The target was a peptidoglycan-binding domain-containing protein from Streptomyces.

Target sequence: MPGEGEEEAVTLSLGSSGPEVRELQRRLEAVWAYHGRINGRFDEEVQEAVARYQSWRYVQDDPEGVYGPTTRRLLEENTPEV

Starting antibody Fv, numbered sequentially along each chain: VH: QVQLQESGPGLVKPSETLSLTCTVSGFLLEYDHYHWVRQAPGKGLEWLGVINLSGRTAYNTPFTSRLTISVDTSKNQFSLKLSSVTAADTAVYYCAREISSSEMHWGQGTLVTVSS VL: EIVLTQSPDFQSVTPKEKVTITCRASQSVLSYLHWYQQKPDQSPKLLIKHASTLASGIPSRFSGSGSGTDFTLTINSLEAEDAATYYCQQDFALPYTFGQGTKLEIK

All structures and outcomes here were predicted by computation, not measured in an assay.

## Step 1: L:F92N and L:A93Y

Both changes fell in CDR-L3 (L: and H: mark the binder's light and heavy chains; target residues have no prefix). L:F92 had rested against R52, S55 and W56, its backbone hydrogen-bonded to R52 and W56, while L:A93 touched W56. According to the structural model, the pair greatly decreased binding. No reliable pose emerged, and neither change could be blamed alone.

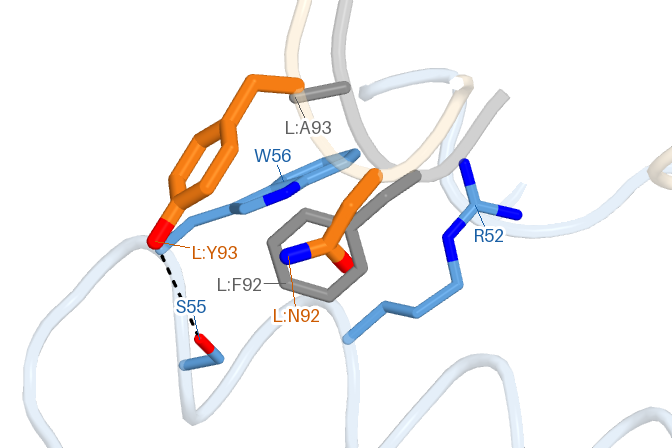
L:F92N and L:A93Y beside R52, S55 and W56, with old side chains gray, new ones orange and target residues blue. Here and below, any dashes link polar atoms that lie close in one sampled model; the description keeps to bonds found in a majority of the models.

## Step 2: H:E98G

H:E98 in CDR-H3 had touched and hydrogen-bonded to target H35. With glycine there, the binder was expected to bind about as tightly, and the change was not kept. Glycine made no steady contact and H:H33 stopped packing against E29, but H:S101 reached H35, perhaps compensating.

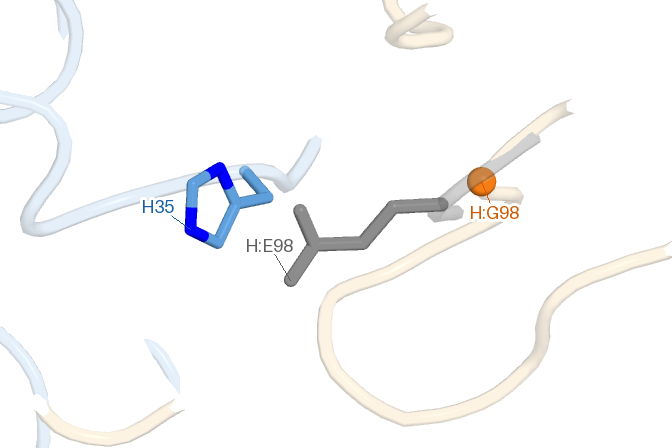
H:E98G beside target H35.

## Step 3: L:A93P

Proline replaced the alanine lying against W56. Predicted engagement of the target waned. The variant could not be placed with confidence; proline may have distorted the loop beside the backbone hydrogen bonds of L:F92.

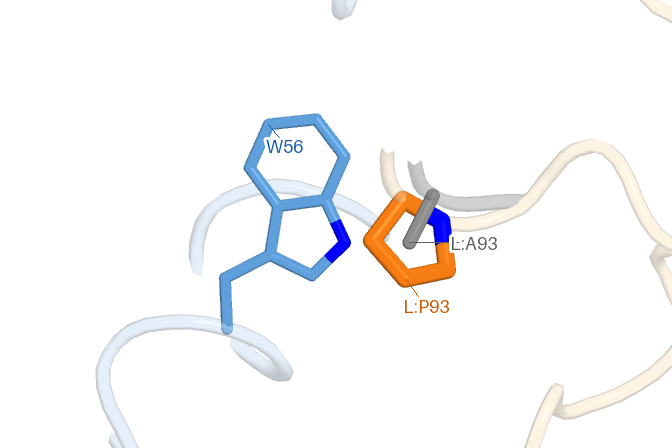
L:A93P beside W56.

## Step 4: H:V50T

H:V50 in CDR-H2, which lay against W32, became threonine. The model left binding essentially unaffected, and the reference (the best design so far) stayed. Threonine still met W32, probably because it is shaped like valine, although packing of H:H33 with E29 and of H:E98 with H35 was lost.

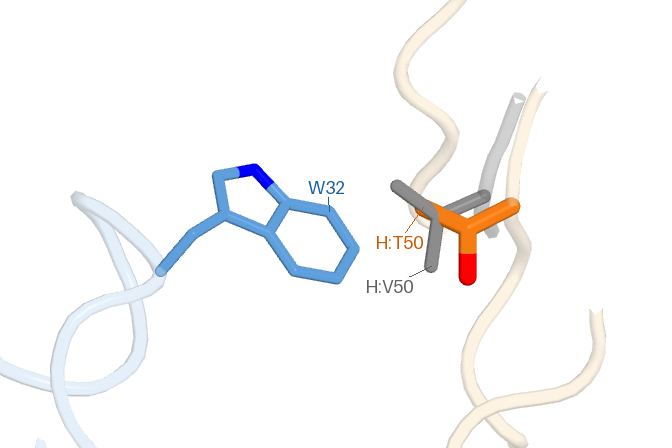
H:V50T beside W32.

## Step 5: H:R56K and L:F92Q

H:R56 in CDR-H2 had only grazed W32, whereas L:F92 covered R52, S55 and W56. With lysine and glutamine in their places, the binder was expected to bind much less tightly. There was no dependable pose. Losing the aromatic ring was a plausible cause, but the lysine could also have contributed.

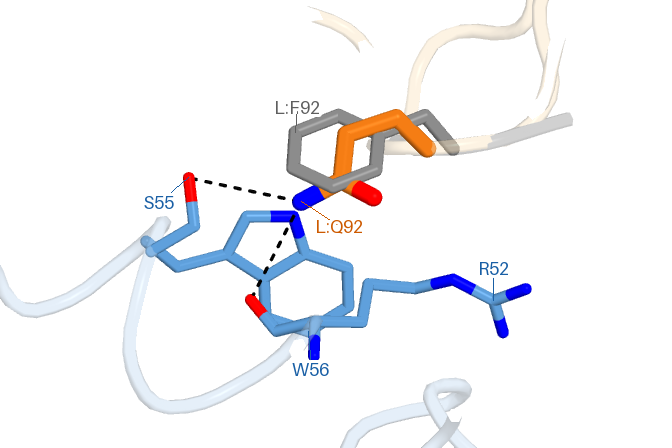
L:F92Q beside R52, S55 and W56.

## Step 6: H:I51F and H:N52I

In CDR-H2, H:I51 had brushed W32, while H:N52 sat against it and hydrogen-bonded to E29. Modelled engagement by the double variant fell sharply. Its pose was uncertain. An isoleucine side chain cannot hydrogen-bond, and phenylalanine might have crowded the loop, but this step did not separate the two.

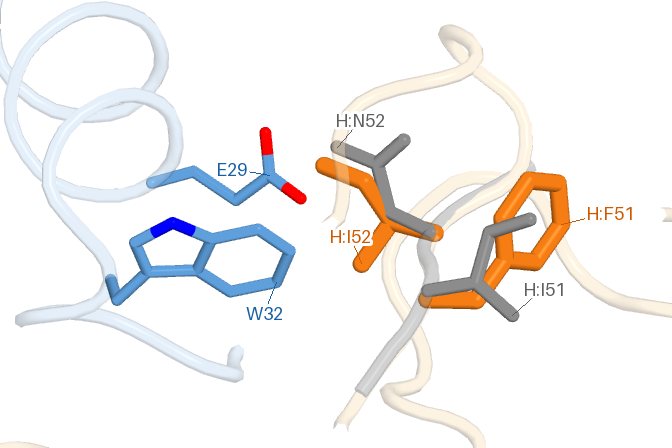
H:I51F and H:N52I near E29 and W32, with the variant laid onto the reference pose.

## Step 7: L:F92D

Aspartate alone replaced the ring that lay on R52, S55 and W56. According to the model, this greatly decreased binding. No clear pose formed, suggesting that a negative charge near R52 could not substitute for broad aromatic packing.

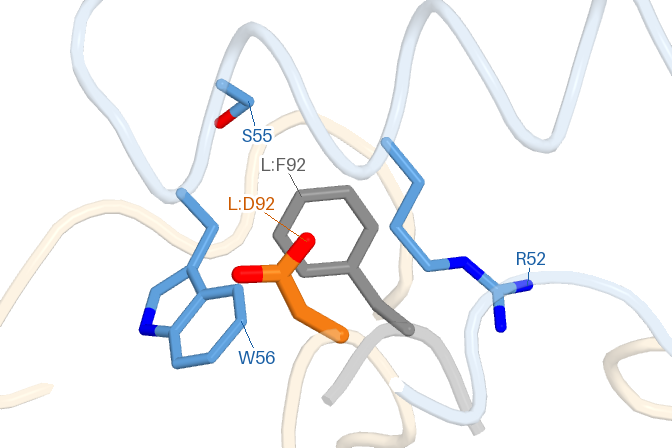
L:F92D beside R52, S55 and W56.

## Step 8: H:R56H

Histidine replaced the arginine at the edge of W32. The binder was expected to bind less tightly. The complex was poorly defined, and arginine's faint contact did not explain the loss, though its reach or charge may have mattered.

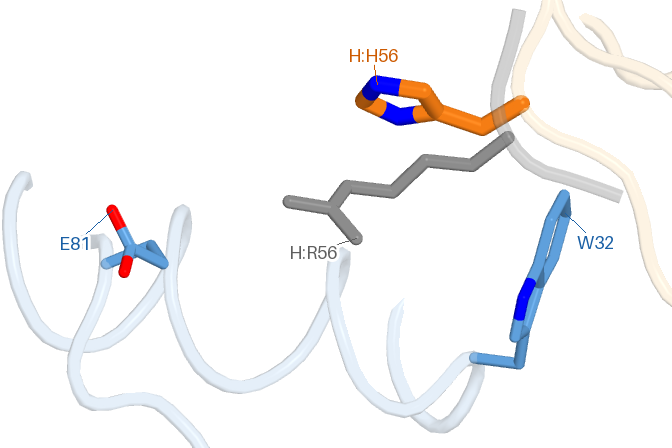
H:R56H with W32 and E81.

## Step 9: L:F92W

The phenylalanine on R52, S55 and W56 became tryptophan. Predicted engagement persisted about unchanged, and the reference kept phenylalanine. Tryptophan retained the backbone hydrogen bond to R52 and lay against A51 and R52, giving up S55 and W56. Another aromatic ring could apparently cover this helix comparably well.

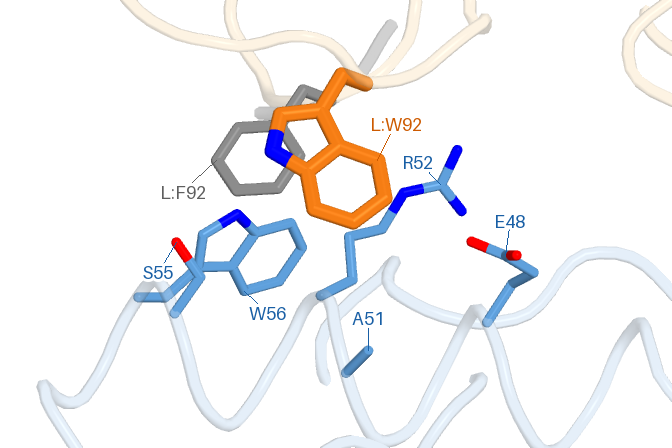
L:F92W with E48, A51, R52, S55 and W56.

## Step 10: H:E98T

Threonine replaced the glutamate bonded to target H35. In the model, binding was largely unaffected, and the change was set aside. Threonine had no lasting contact, and H:H33 lost its packing with E29. As with glycine, the glutamate side chain appeared dispensable.

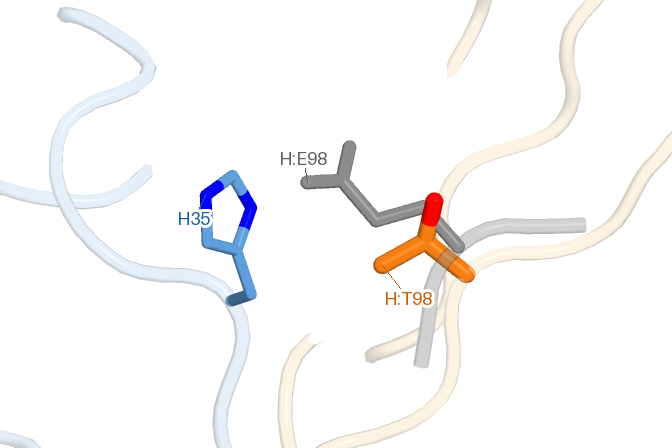
H:E98T beside target H35.

## Step 11: L:A93N

The alanine against W56 became asparagine. The binder was expected to hold the target less tightly. No trustworthy pose was available, but together with proline, this suggested a need for a small residue that leaves the backbone undisturbed.

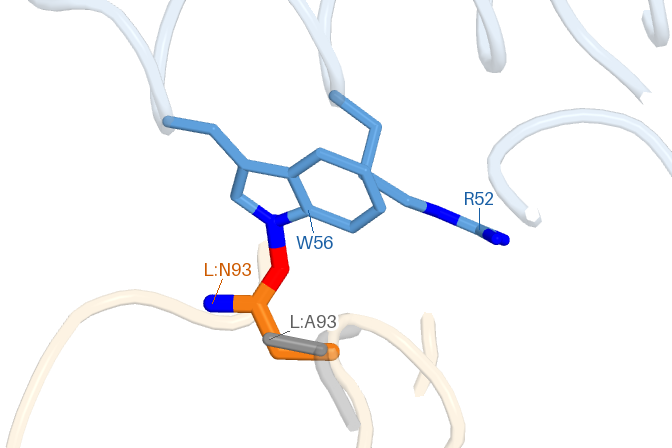
L:A93N beside R52 and W56.

## Step 12: L:L30Y

L:L30 in CDR-L1 had made no consistent contact with the target. Predicted engagement by the tyrosine variant intensified, and it became the reference. L:Y30 touched and hydrogen-bonded to S55, while H:H33 lost its packing with E29. The longer, hydroxyl-tipped side chain probably bridged a gap that leucine could not.

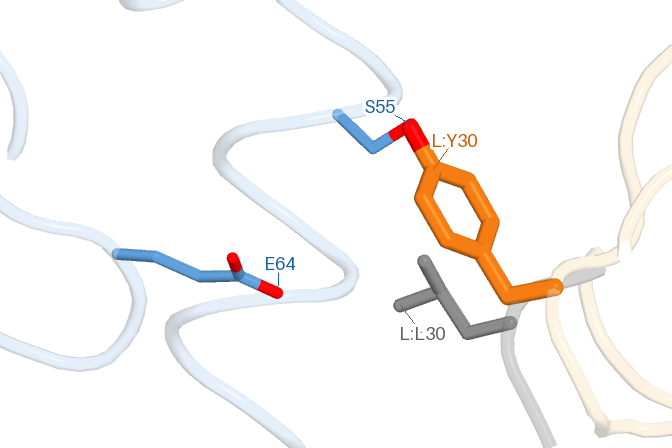
L:L30Y with S55 and E64.

## Step 13: H:N52I

On the new reference, isoleucine replaced the asparagine that had bonded to E29 and touched W32. According to the model, binding decreased greatly. The pose was unresolved. This change was thus damaging even without H:I51F, possibly because a branched, nonpolar side chain fitted poorly beside E29.

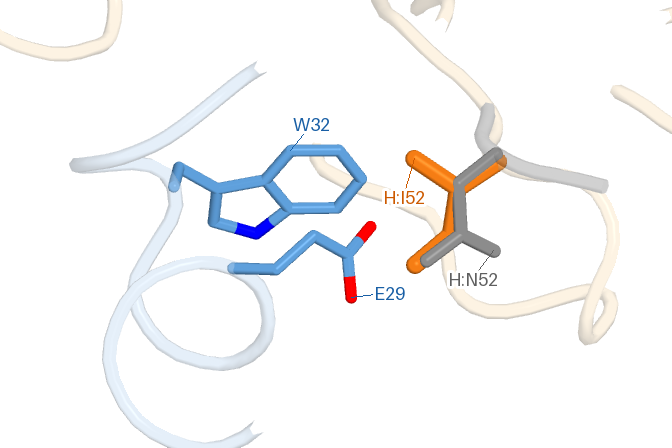
H:N52I near E29 and W32, with the variant laid onto the reference pose.

## Step 14: H:Y31H

H:Y31 in CDR-H1 had lain along G36, R37 and I38. With histidine, the binder was expected to bind about as tightly, and tyrosine stayed. The smaller ring still covered G36 and R37, which seemed sufficient, although it missed I38 and L:F92 left S55.

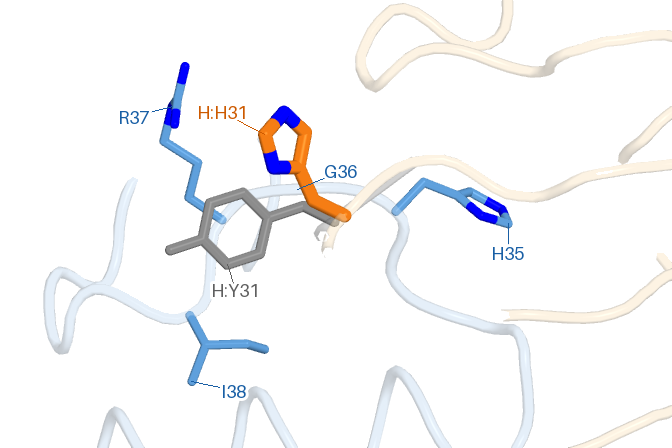
H:Y31H with target H35, G36, R37 and I38.

## Step 15: H:I99P and L:S31K

H:I99 in CDR-H3 had just skimmed target H35, and L:S31 in CDR-L1 had no steady partner. Computed engagement intensified, and both changes entered the reference. L:K31 formed a salt bridge with E48, while H:P99 made no stable contact. L:Y32 gained a hydrogen bond to E48, H:S100 met H35, and L:F92 left S55. The charge pairing was a plausible contributor, but so was stiffening of CDR-H3, and neither change was tested alone.

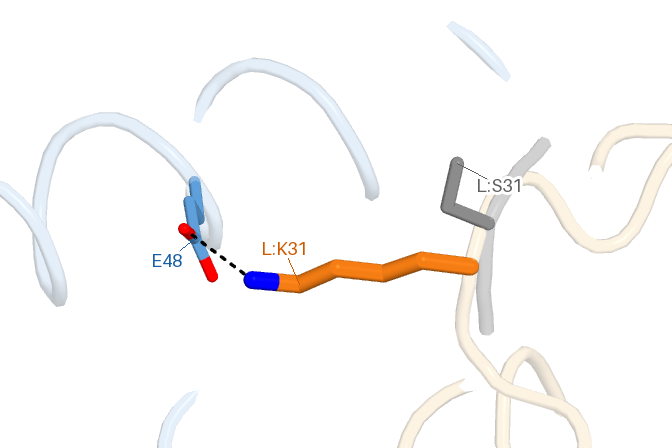
L:S31K beside E48.

## Step 16: H:R56L

In this reference, H:R56 rested against A30 and W32. The model indicated that leucine there greatly decreased binding. No convincing pose remained. Hydrophobicity alone apparently could not replace arginine's length and charged tip.

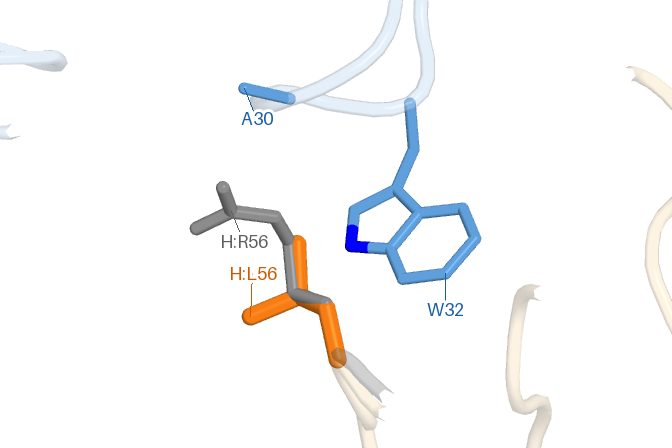
H:R56L near A30 and W32, with the variant laid onto the reference pose.

## Step 17: H:Y34F

This change removed the hydroxyl from a CDR-H1 residue with no regular target contact. The binder was expected to bind more tightly, and it became the reference. H:F34 also stayed off the target, but H:Y31 packed against H35, and both H:Y31 and H:E98 gained backbone hydrogen bonds to it. H:Y31 left I38, and H:S100 left H35. The benefit was probably indirect, through a resettling of the heavy-chain loops.

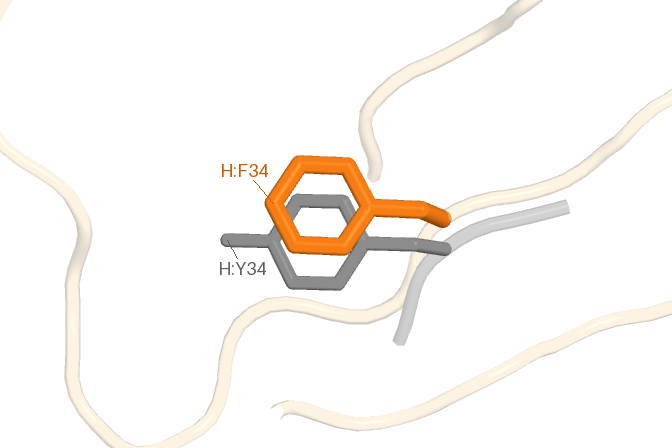
H:Y34F, with no target residue close enough to draw.

## Step 18: H:R56F

Phenylalanine replaced the arginine against A30 and W32. Predicted engagement waned steeply. The binder took a different pose, in which H:F56 merely grazed N78. As with histidine and leucine, a shorter side chain without a firm positive charge seemed unsuited to this position.

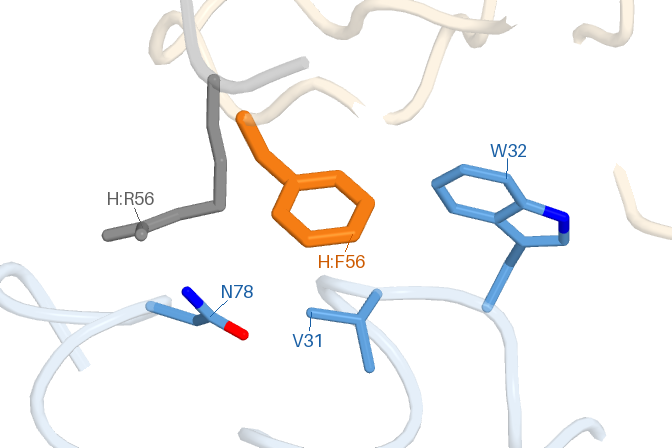
H:R56F with V31, W32 and N78, the old binder laid onto the new pose.

## The final design and what the predictions favored

The best design came from step 17. It carried L:L30Y, L:S31K, H:I99P and H:Y34F, and was predicted to bind far better than the start, with a confidently modelled interface.

Final sequence: VH: QVQLQESGPGLVKPSETLSLTCTVSGFLLEYDHFHWVRQAPGKGLEWLGVINLSGRTAYNTPFTSRLTISVDTSKNQFSLKLSSVTAADTAVYYCAREPSSSEMHWGQGTLVTVSS VL: EIVLTQSPDFQSVTPKEKVTITCRASQSVYKYLHWYQQKPDQSPKLLIKHASTLASGIPSRFSGSGSGTDFTLTINSLEAEDAATYYCQQDFALPYTFGQGTKLEIK

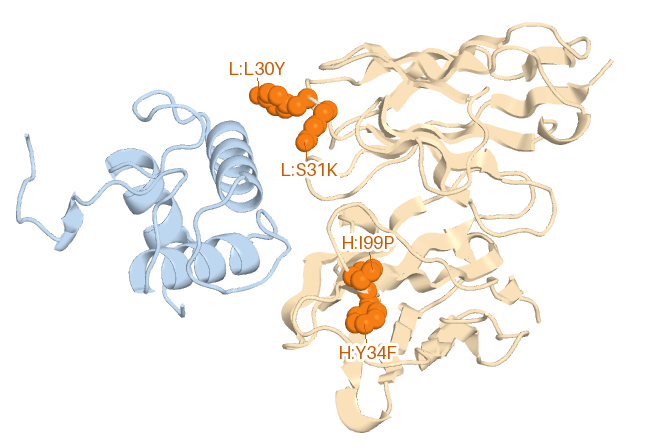
The final complex, with the target pale blue, the binder pale orange and side chains that differ from the start as orange spheres.

Along the target helix from E48 to W56, the predictions favored an aromatic ring at L:92 against R52 and a small alanine at L:93 against W56. CDR-L1 extended that surface, with tyrosine at L:30 reaching S55 and L:Y32 meeting E48 and R52. Lysine at L:31, facing E48, was favored in combination with H:P99.

Around target W32, the interface rested on H:H33, H:V50, H:N52, H:R56, H:A58 and L:L94. The predictions favored arginine at H:56 and asparagine at H:52, even though the latter's bond to E29 was absent from the final model, and they tolerated threonine at H:50. Positions facing the target loop from H35 to R37 were more forgiving: H:31 accepted histidine, and H:98 accepted glycine or threonine. Away from direct contact, phenylalanine was preferred to tyrosine at H:34.

The changes to avoid, by these predictions, were nonaromatic polar residues at L:92, proline or asparagine at L:93, isoleucine at H:52, and histidine, leucine or phenylalanine at H:56.